Scientist: The target is a CVNH domain-containing protein from Pseudomonas: MRVSGVTRAIGFLLFLNGAALLAEQDCLSMWQQNPVSKSCKAYVRAAAPDQITPMLVDLENGQCRITLTCENWYGGGIPNLSRDIEKAELANVHNCNGELQVGPC

The starting nanobody binder, numbered sequentially, is: QVQLVESGGGLVQAGGSLRLSCAASERIDDDYAMGWFRQAPGKEREFVAAINLLFDSTDYADSVKGRFTISRDNNKNTISLQMNSLKPEDTAVYYCAAKRLVPDVRKEEYYDHWGQGTQVTVSS

In silico complex, binder last:
Amino acid sequence: MRVSGVTRAIGFLLFLNGAALLAEQDCLSMWQQNPVSKSCKAYVRAAAPDQITPMLVDLENGQCRITLTCENWYGGGIPNLSRDIEKAELANVHNCNGELQVGPC
Amino acid sequence: QVQLVESGGGLVQAGGSLRLSCAASERIDDDYAMGWFRQAPGKEREFVAAINLLFDSTDYADSVKGRFTISRDNNKNTISLQMNSLKPEDTAVYYCAAKRLVPDVRKEEYYDHWGQGTQVTVSS
């Protein structure tokens, strides 16, 4: 009777739930949890001001492509264009005088 | 081509108030900065106040902080400068300026749309 032993071993699949949850979070949702996101807005190109580039795009390699304008210390806006950042690093992104950077300034 | 028109200037006694308005000829996108600069006779033009429409943030010259308030109206085509507790040294031609995305809202060289100016005269 081999069936009952295999069934009890499958009960250790709890660790798979954590991995699946991490894989399902999107870049925009993770970015919005970082308070730095309040200092940044969607980038609008001058040549096409009625078209808004998506702020964050989920890439298949686990990265986020970021395109944002962030406020600096001089009341200005600094474009951050097509920055690819690991999804796991989004919580560690800082606004360094309008330039986004992983880690503190 | 954005055109800017200032209004609301005039003669006022010291301690009085004026409200300047700056109307844009067309809708201003939310990623513009708009500001007020002033030039007294024989002086260089100086920064007064700015609003960054993208962030809804404001900045003021030290000489006007607590007395002047810059604001945007509901249609986003007009900004205003409420000037209270006016002093004779506030006498100047006041210019409205605008630019999409500036690195520093205080620097007049970043602005490329300018009004013709409106005279403010504060008598003793």

All structures and binding changes here are computational predictions, not observations.

Does the candidate with R100→Y, L101→E and V105→L tend to improve or spoil binding?

Colleague: It tends to spoil predicted binding. In the starting binder's CDR3, R100 rests against target A46, L101 grazes Y43, T69, G77 and P79, and V105 hydrogen-bonds backbone to backbone with target Y74 while touching G75. The candidate has no reliable pose, so the cause is unclear. The starting design remains the current lead.

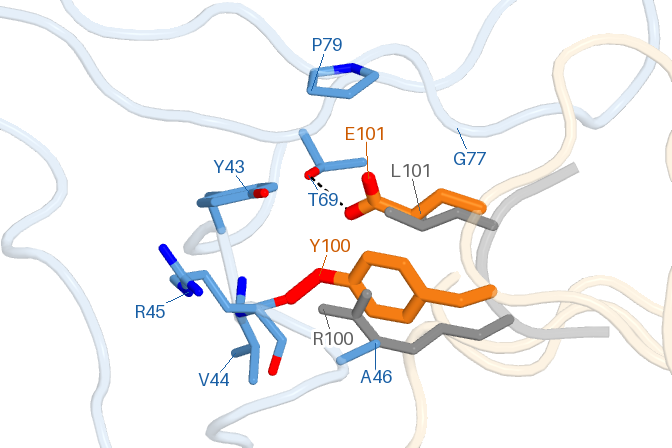
R100→Y and L101→E near target Y43, A46 and P79, with old side chains gray, new ones orange and target residues blue. These views use one predicted model apiece and draw its polar contacts as dashes; the text follows the consensus of the predictions, so the two can differ.

Scientist: Are P103→V, D104→S and V105→L likely to hurt the interaction?

Colleague: Yes, badly, according to the prediction. Binder P103 makes a backbone hydrogen bond to target N72, and D104 lies against target Y74. No dependable pose remains. Losing proline's rigidity could contribute, but that substitution isn't isolated.

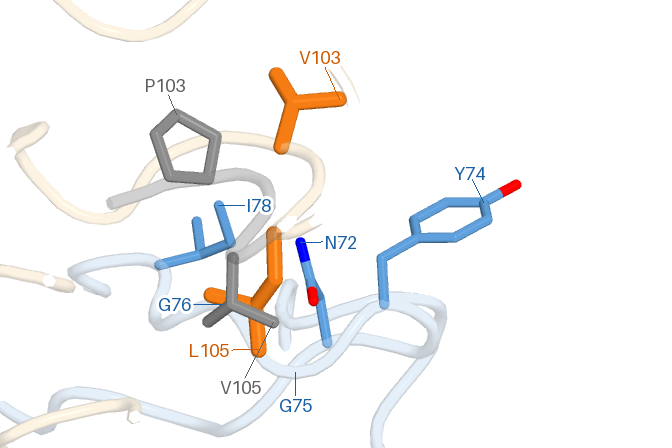
P103→V and V105→L beside target N72, Y74 and G75.

Scientist: Do V102→N, D104→F and V105→Y make it bind better?

Colleague: No, predicted binding is far worse. Binder V102 and V105 pair their backbones with target G77 and Y74. Such bonds need no particular side chain but do need precise alignment, which these replacements may disturb. The candidate's placement is too uncertain to tell.

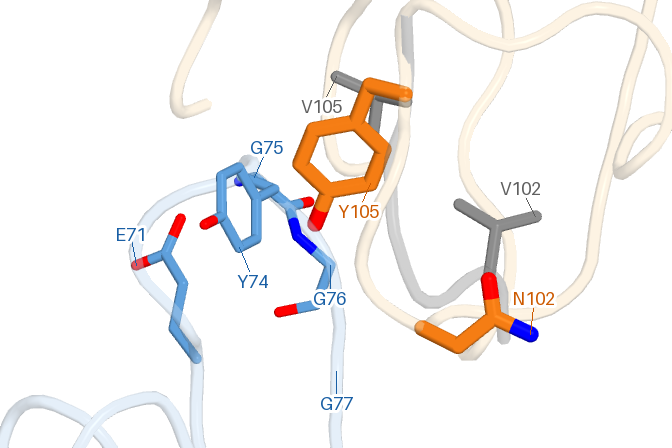
V105→Y and V102→N, laid onto the earlier pose, near target Y74, G75 and G77.

Scientist: Where does F55→Y with P103→V and D104→I land relative to the current lead?

Colleague: Far below it in the predictions, without a settled pose. F55, in the binder's CDR2, spreads across target S39, K41, T69, C70 and E71. Tyrosine adds a hydroxyl that would need room and a partner there, though the CDR3 substitutions could equally be responsible.

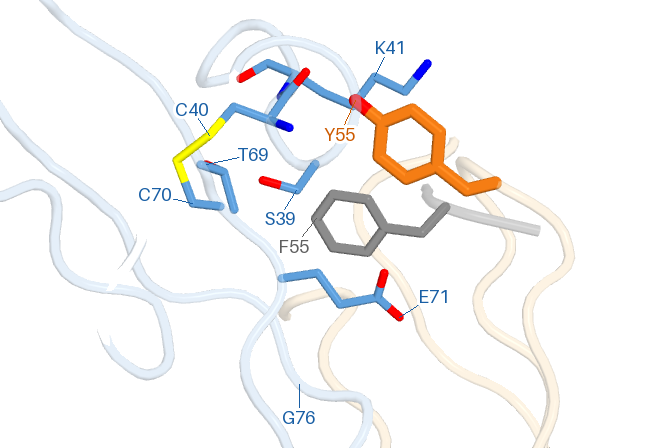
F55→Y, laid onto the earlier pose, among target S39, K41, T69, C70 and E71.

Scientist: What's the verdict on V102→Q, P103→Q and D104→I?

Colleague: Strongly unfavourable; modelled binding goes down. This rewrites the binder stretch that meets target G77, N72 and Y74. Flexible glutamines might hold its backbone less firmly in place, but there is no trustworthy pose to check.

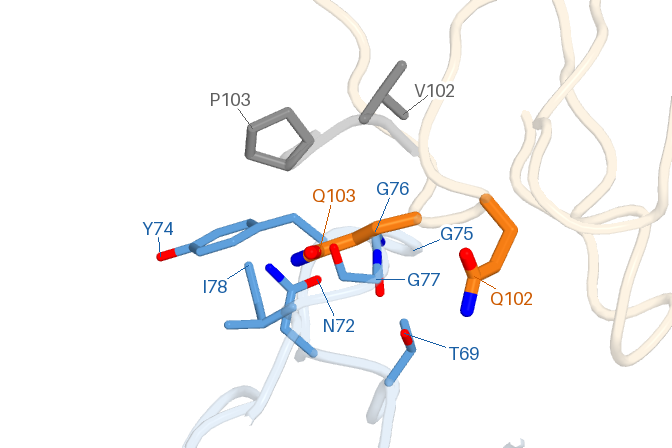
P103→Q and V102→Q, laid onto the earlier pose, near target N72, Y74 and G77.

Scientist: Which way does affinity move with N52→L, F55→L and D104→S?

Colleague: Sharply downward, as computed. N52, in the binder's CDR2, hydrogen-bonds to the backbone of target G75, which a leucine side chain cannot do. Leucine at 55 also offers less surface than phenylalanine. Either could help explain why no clear pose emerges.

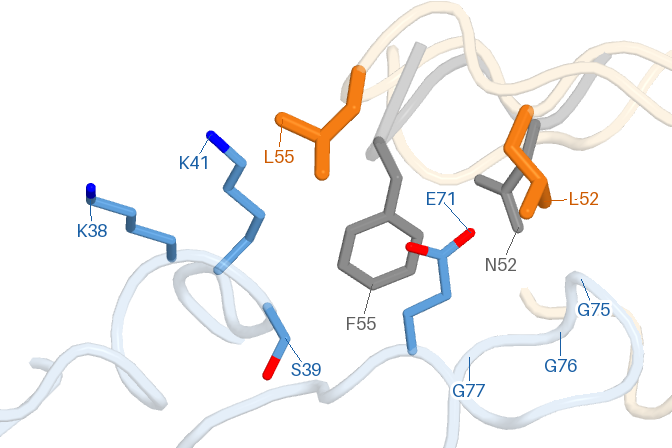
F55→L and N52→L, laid onto the earlier pose, near target K41, E71 and G75.

Scientist: Do N52→D, D104→S and V105→L improve binding or spoil it?

Colleague: They are predicted to spoil it severely, leaving the pose unresolved. Aspartate matches asparagine's size but lacks its hydrogen-donating amide. If binder N52 donates to the carbonyl of target G75, aspartate would lose that bond.

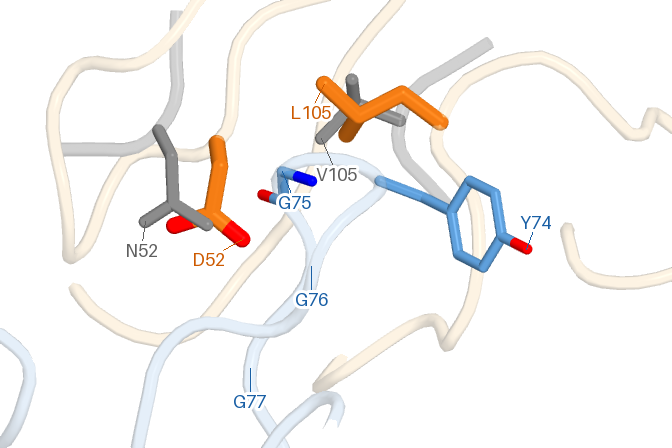
V105→L and N52→D beside target Y74, G75 and G76.

Scientist: Would R100→N, V102→L and V105→E hurt the interaction?

Colleague: Yes, the expected loss is large. Glutamate puts a charge where binder V105 sits against target G75, and the residues meeting target A46 and G77 change too. Burying a charge is costly, but without a credible pose that is conjecture.

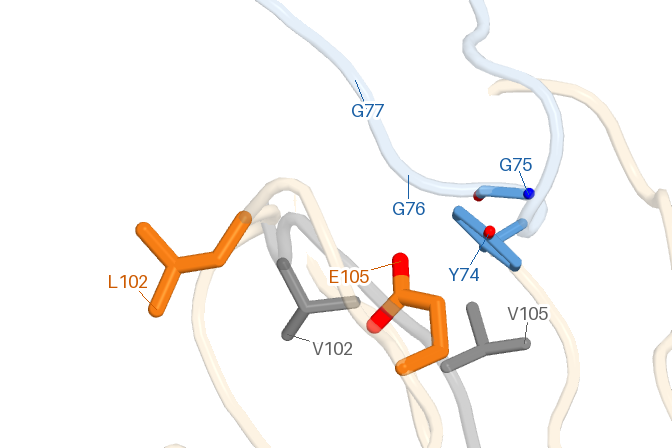
V105→E and V102→L beside target Y74, G75 and G77.

Scientist: Is binding better with D31→Y, L54→I and R100→L?

Colleague: No, it is predicted to be much worse. D31, in the binder's CDR1, only brushes target V44, while L54 nestles against target K41 and T69. Isoleucine branches closer to the backbone and may fit differently. No firm pose is available to separate the effects.

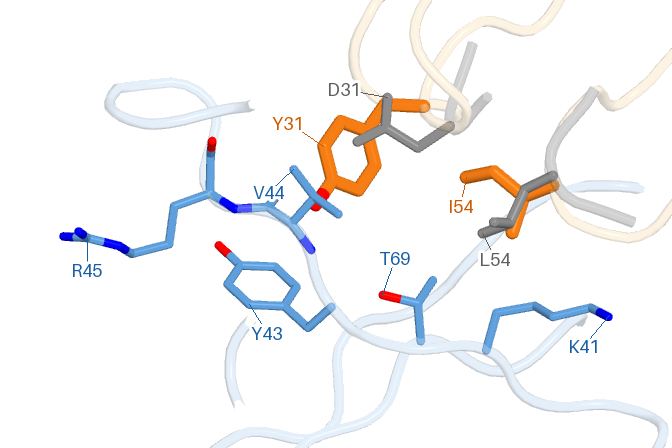
L54→I and D31→Y, laid onto the earlier pose, near target K41, V44 and T69.

Scientist: How does D29→V with R100→W and V102→Y compare with the current lead?

Colleague: It falls below it in predicted binding. Binder V29 reaches target P49, where D29 had no lasting contact, but W100 loses A46. Y102 leans on target I78 and gives up the backbone bond to G77. Binder V105 also loses its backbone bond to Y74, D104 leaves Y74, and F55 leaves T69. I infer that the new packing cannot repay the lost backbone pairing.

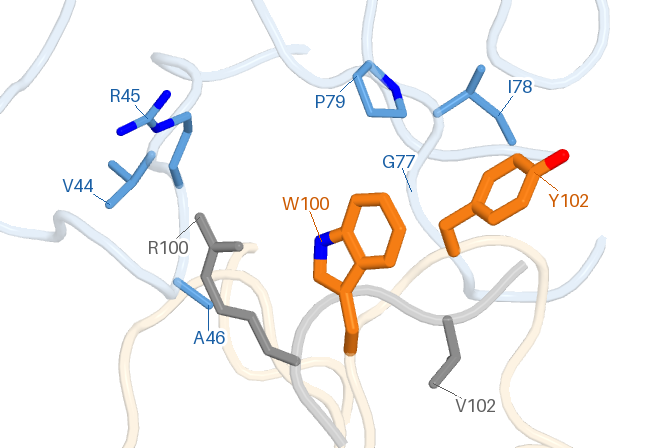
V102→Y and R100→W near target A46, G77 and I78.

Scientist: What verdict would you give D31→V, R100→S and D104→Y?

Colleague: Very unfavourable for computed binding. Tyrosine at binder 104 could in principle stack on target Y74, but no convincing pose shows it. The original contacts, with target V44, A46 and Y74, don't explain so large a drop.

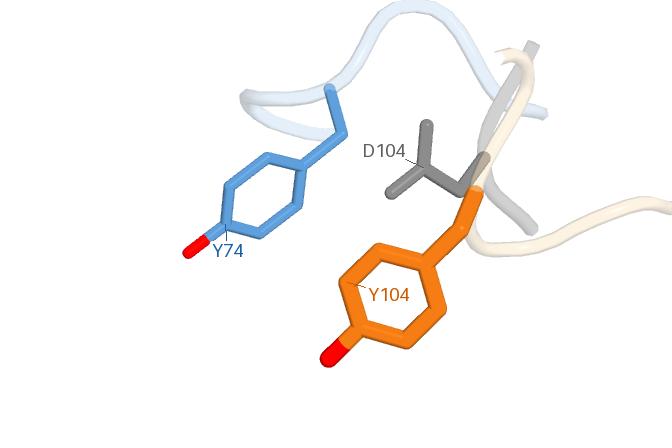
D104→Y beside target Y74.

Scientist: Which direction does affinity take with L54→Y, S57→R and D104→P?

Colleague: Steeply downward in the model, with no stable placement. Binder S57 hydrogen-bonds to target E71. Arginine complements that charge but may be too long, tyrosine may crowd target K41 and T69, and proline restricts the CDR3 backbone beside Y74.

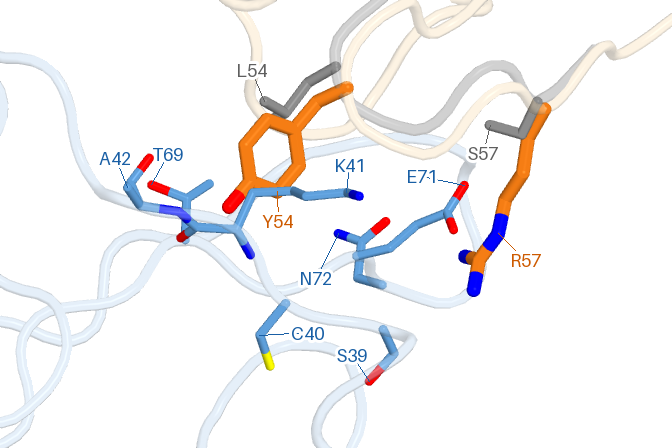
L54→Y and S57→R, laid onto the earlier pose, near target K41, T69 and E71.

Scientist: Do V105→L, E109→K and D112→K tend to help or harm binding?

Colleague: They harm predicted binding greatly, and the pose becomes uncertain. Of these binder positions, only 105 holds the target steadily, at Y74 and G75. The lysines make CDR3 much more positive, which might alter its shape or repel target K41 and R45.

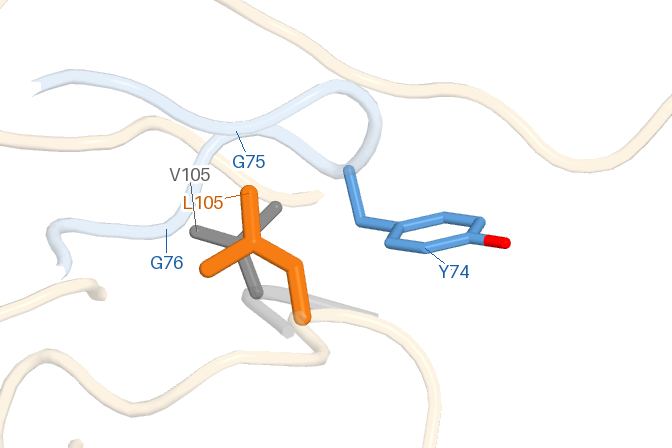
V105→L beside target Y74, G75 and G76.

Scientist: Are K99→D, R100→Y and L101→E likely to hurt?

Colleague: No, they are predicted to help greatly, and this becomes the current lead. Binder Y100 lies against target R45, whereas R100 touched A46, and E101 settles onto target P79, which L101 only grazed. Position 99 has no steady contact before or after. Elsewhere, binder D29 and D31 gain salt bridges with R45. Making CDR3 more negative plausibly lets that arginine approach.

The first candidate also had Y100 and E101, but with K99 and L105, and fared worse than the start. The pair's value evidently depends on its surroundings.

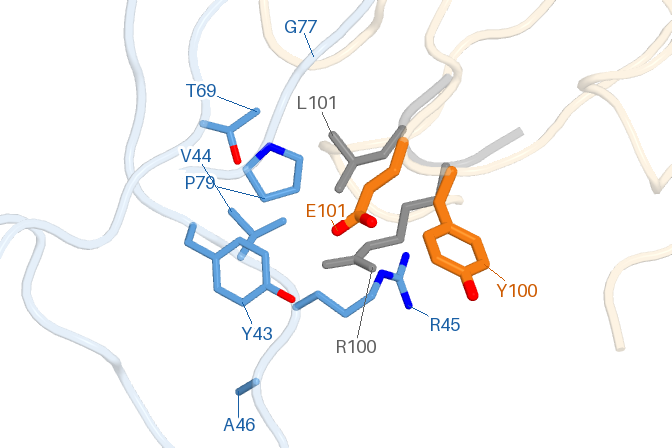
L101→E and R100→Y near target R45, A46 and P79.

Scientist: On that lead, do P103→K, D104→M and V105→L improve binding?

Colleague: Yes, predicted binding goes up, and all three carry forward into the current lead. Binder K103 keeps the backbone bond to target N72 and adds packing on I78, probably through its long hydrocarbon stem. M104 takes over against target Y74, and sulfur-containing chains often suit aromatic rings. L105 preserves the backbone bond to Y74 and the contact with G75. No substitution earns individual credit, but neither losing proline nor having L105 is inherently ruinous.

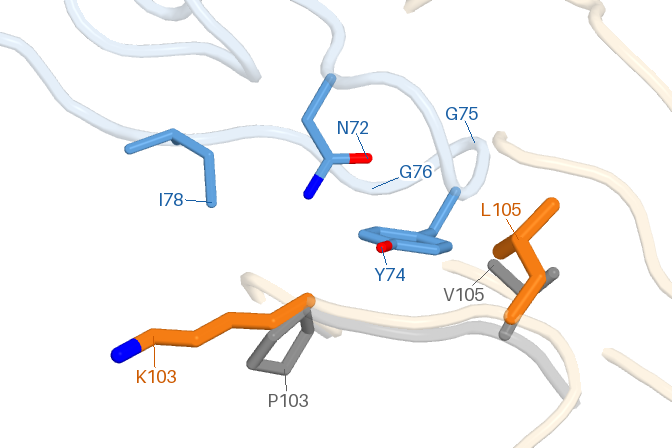
P103→K and V105→L beside target N72, Y74, G75 and I78.

Scientist: Where does D31→Y with N52→Q and S57→N land?

Colleague: Far below the current lead, as modelled. Binder D31 now touches target V44 and forms a salt bridge with R45, which tyrosine cannot replace. The longer side chains at 52 and 57 may misplace the hydrogen bonds to target G75 and E71, though no reliable pose confirms that.

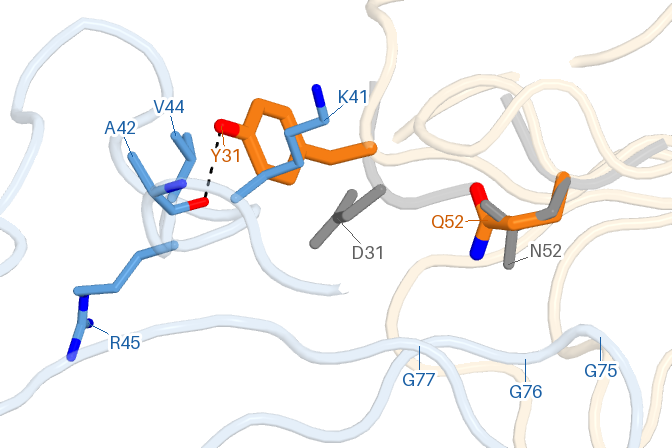
D31→Y and N52→Q near target V44, R45 and G75.

Scientist: What's your verdict on D29→W, D31→Y and N52→H?

Colleague: Unfavourable; predicted binding declines. The salt bridges to target R45 disappear: binder W29 has no lasting contact, and Y31 retains only V44. H52 touches target G76 instead of bonding to G75. Binder F55 gains G77 and loses C40, while Y100 gains packing on V44 and a hydrogen bond to its backbone. Those additions apparently don't offset the lost polar contacts.

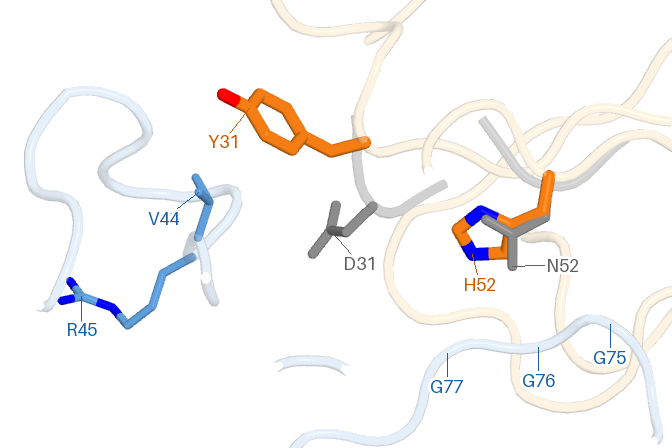
D31→Y and N52→H near target V44, R45, G75 and G76.

Scientist: Which way does affinity go with D31→N, Y32→L and N52→D?

Colleague: A long way down in the prediction, with the pose in doubt. Binder N31 keeps aspartate's shape without its charge for target R45, and L32 removes a ring that skimmed R45. D52 again lacks the amide for target G75. Similar shape seems insufficient.

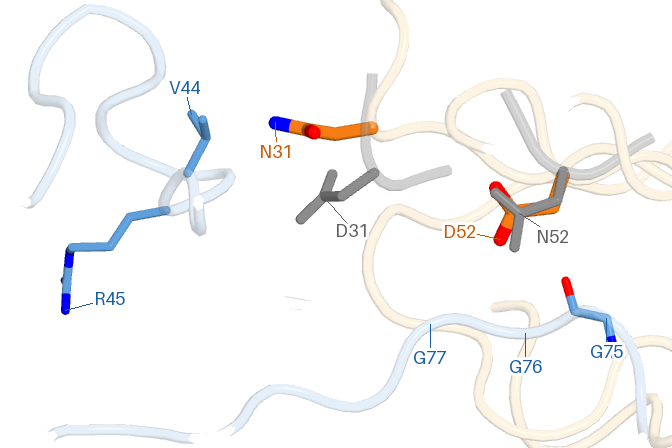
D31→N and N52→D near target V44, R45 and G75.

Scientist: Do D31→Y, N52→D and Y100→F improve or spoil binding?

Colleague: They spoil computed binding badly, and no dependable pose results. Phenylalanine at binder 100 keeps the ring that meets target R45, so I suspect the lost charge at 31 and amide at 52 more, although the hydroxyl's role isn't isolated.

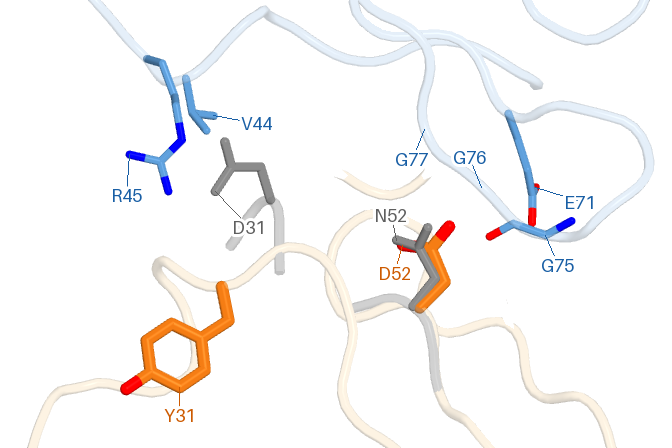
D31→Y and N52→D, laid onto the earlier pose, near target V44, R45 and G75.

Scientist: Which design is best overall?

Colleague: The one carrying K99→D, R100→Y, L101→E, P103→K, D104→M and V105→L. It is predicted to bind far better than the start, with a confidently modelled interface: QVQLVESGGGLVQAGGSLRLSCAASERIDDDYAMGWFRQAPGKEREFVAAINLLFDSTDYADSVKGRFTISRDNNKNTISLQMNSLKPEDTAVYYCAADYEVKMLRKEEYYDHWGQGTQVTVSS

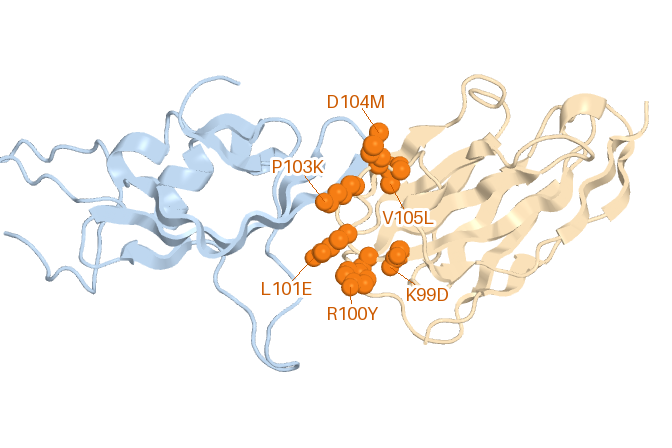
The whole final complex, target pale blue and binder pale orange, with side chains that differ from the start as orange spheres.

Scientist: What does this target want from a binder?

Colleague: The predictions favour a CDR3 whose backbone lines up with the target's N72 to G77 stretch, bonding from binder 102 to G77, 103 to N72 and 105 to Y74. The preferred side chains are compact valine at 102, long lysine at 103 against I78, methionine at 104 against Y74, and leucine at 105 against G75.

Around target R45, they favour acids at binder 29 and 31 and an aromatic ring at 100, alongside D99 and an E101 that rests on target P79. In CDR2, they favour N52's amide for target G75, small polar S57 for E71, and hydrophobic L54 and F55 over K41 and T69.

They argue against removing the acids facing R45, replacing N52, reversing the negative charges at binder 109 and 112, or trading backbone hydrogen bonds for bulk. Since every candidate combines substitutions, these preferences are better supported as combinations than as rules for single positions.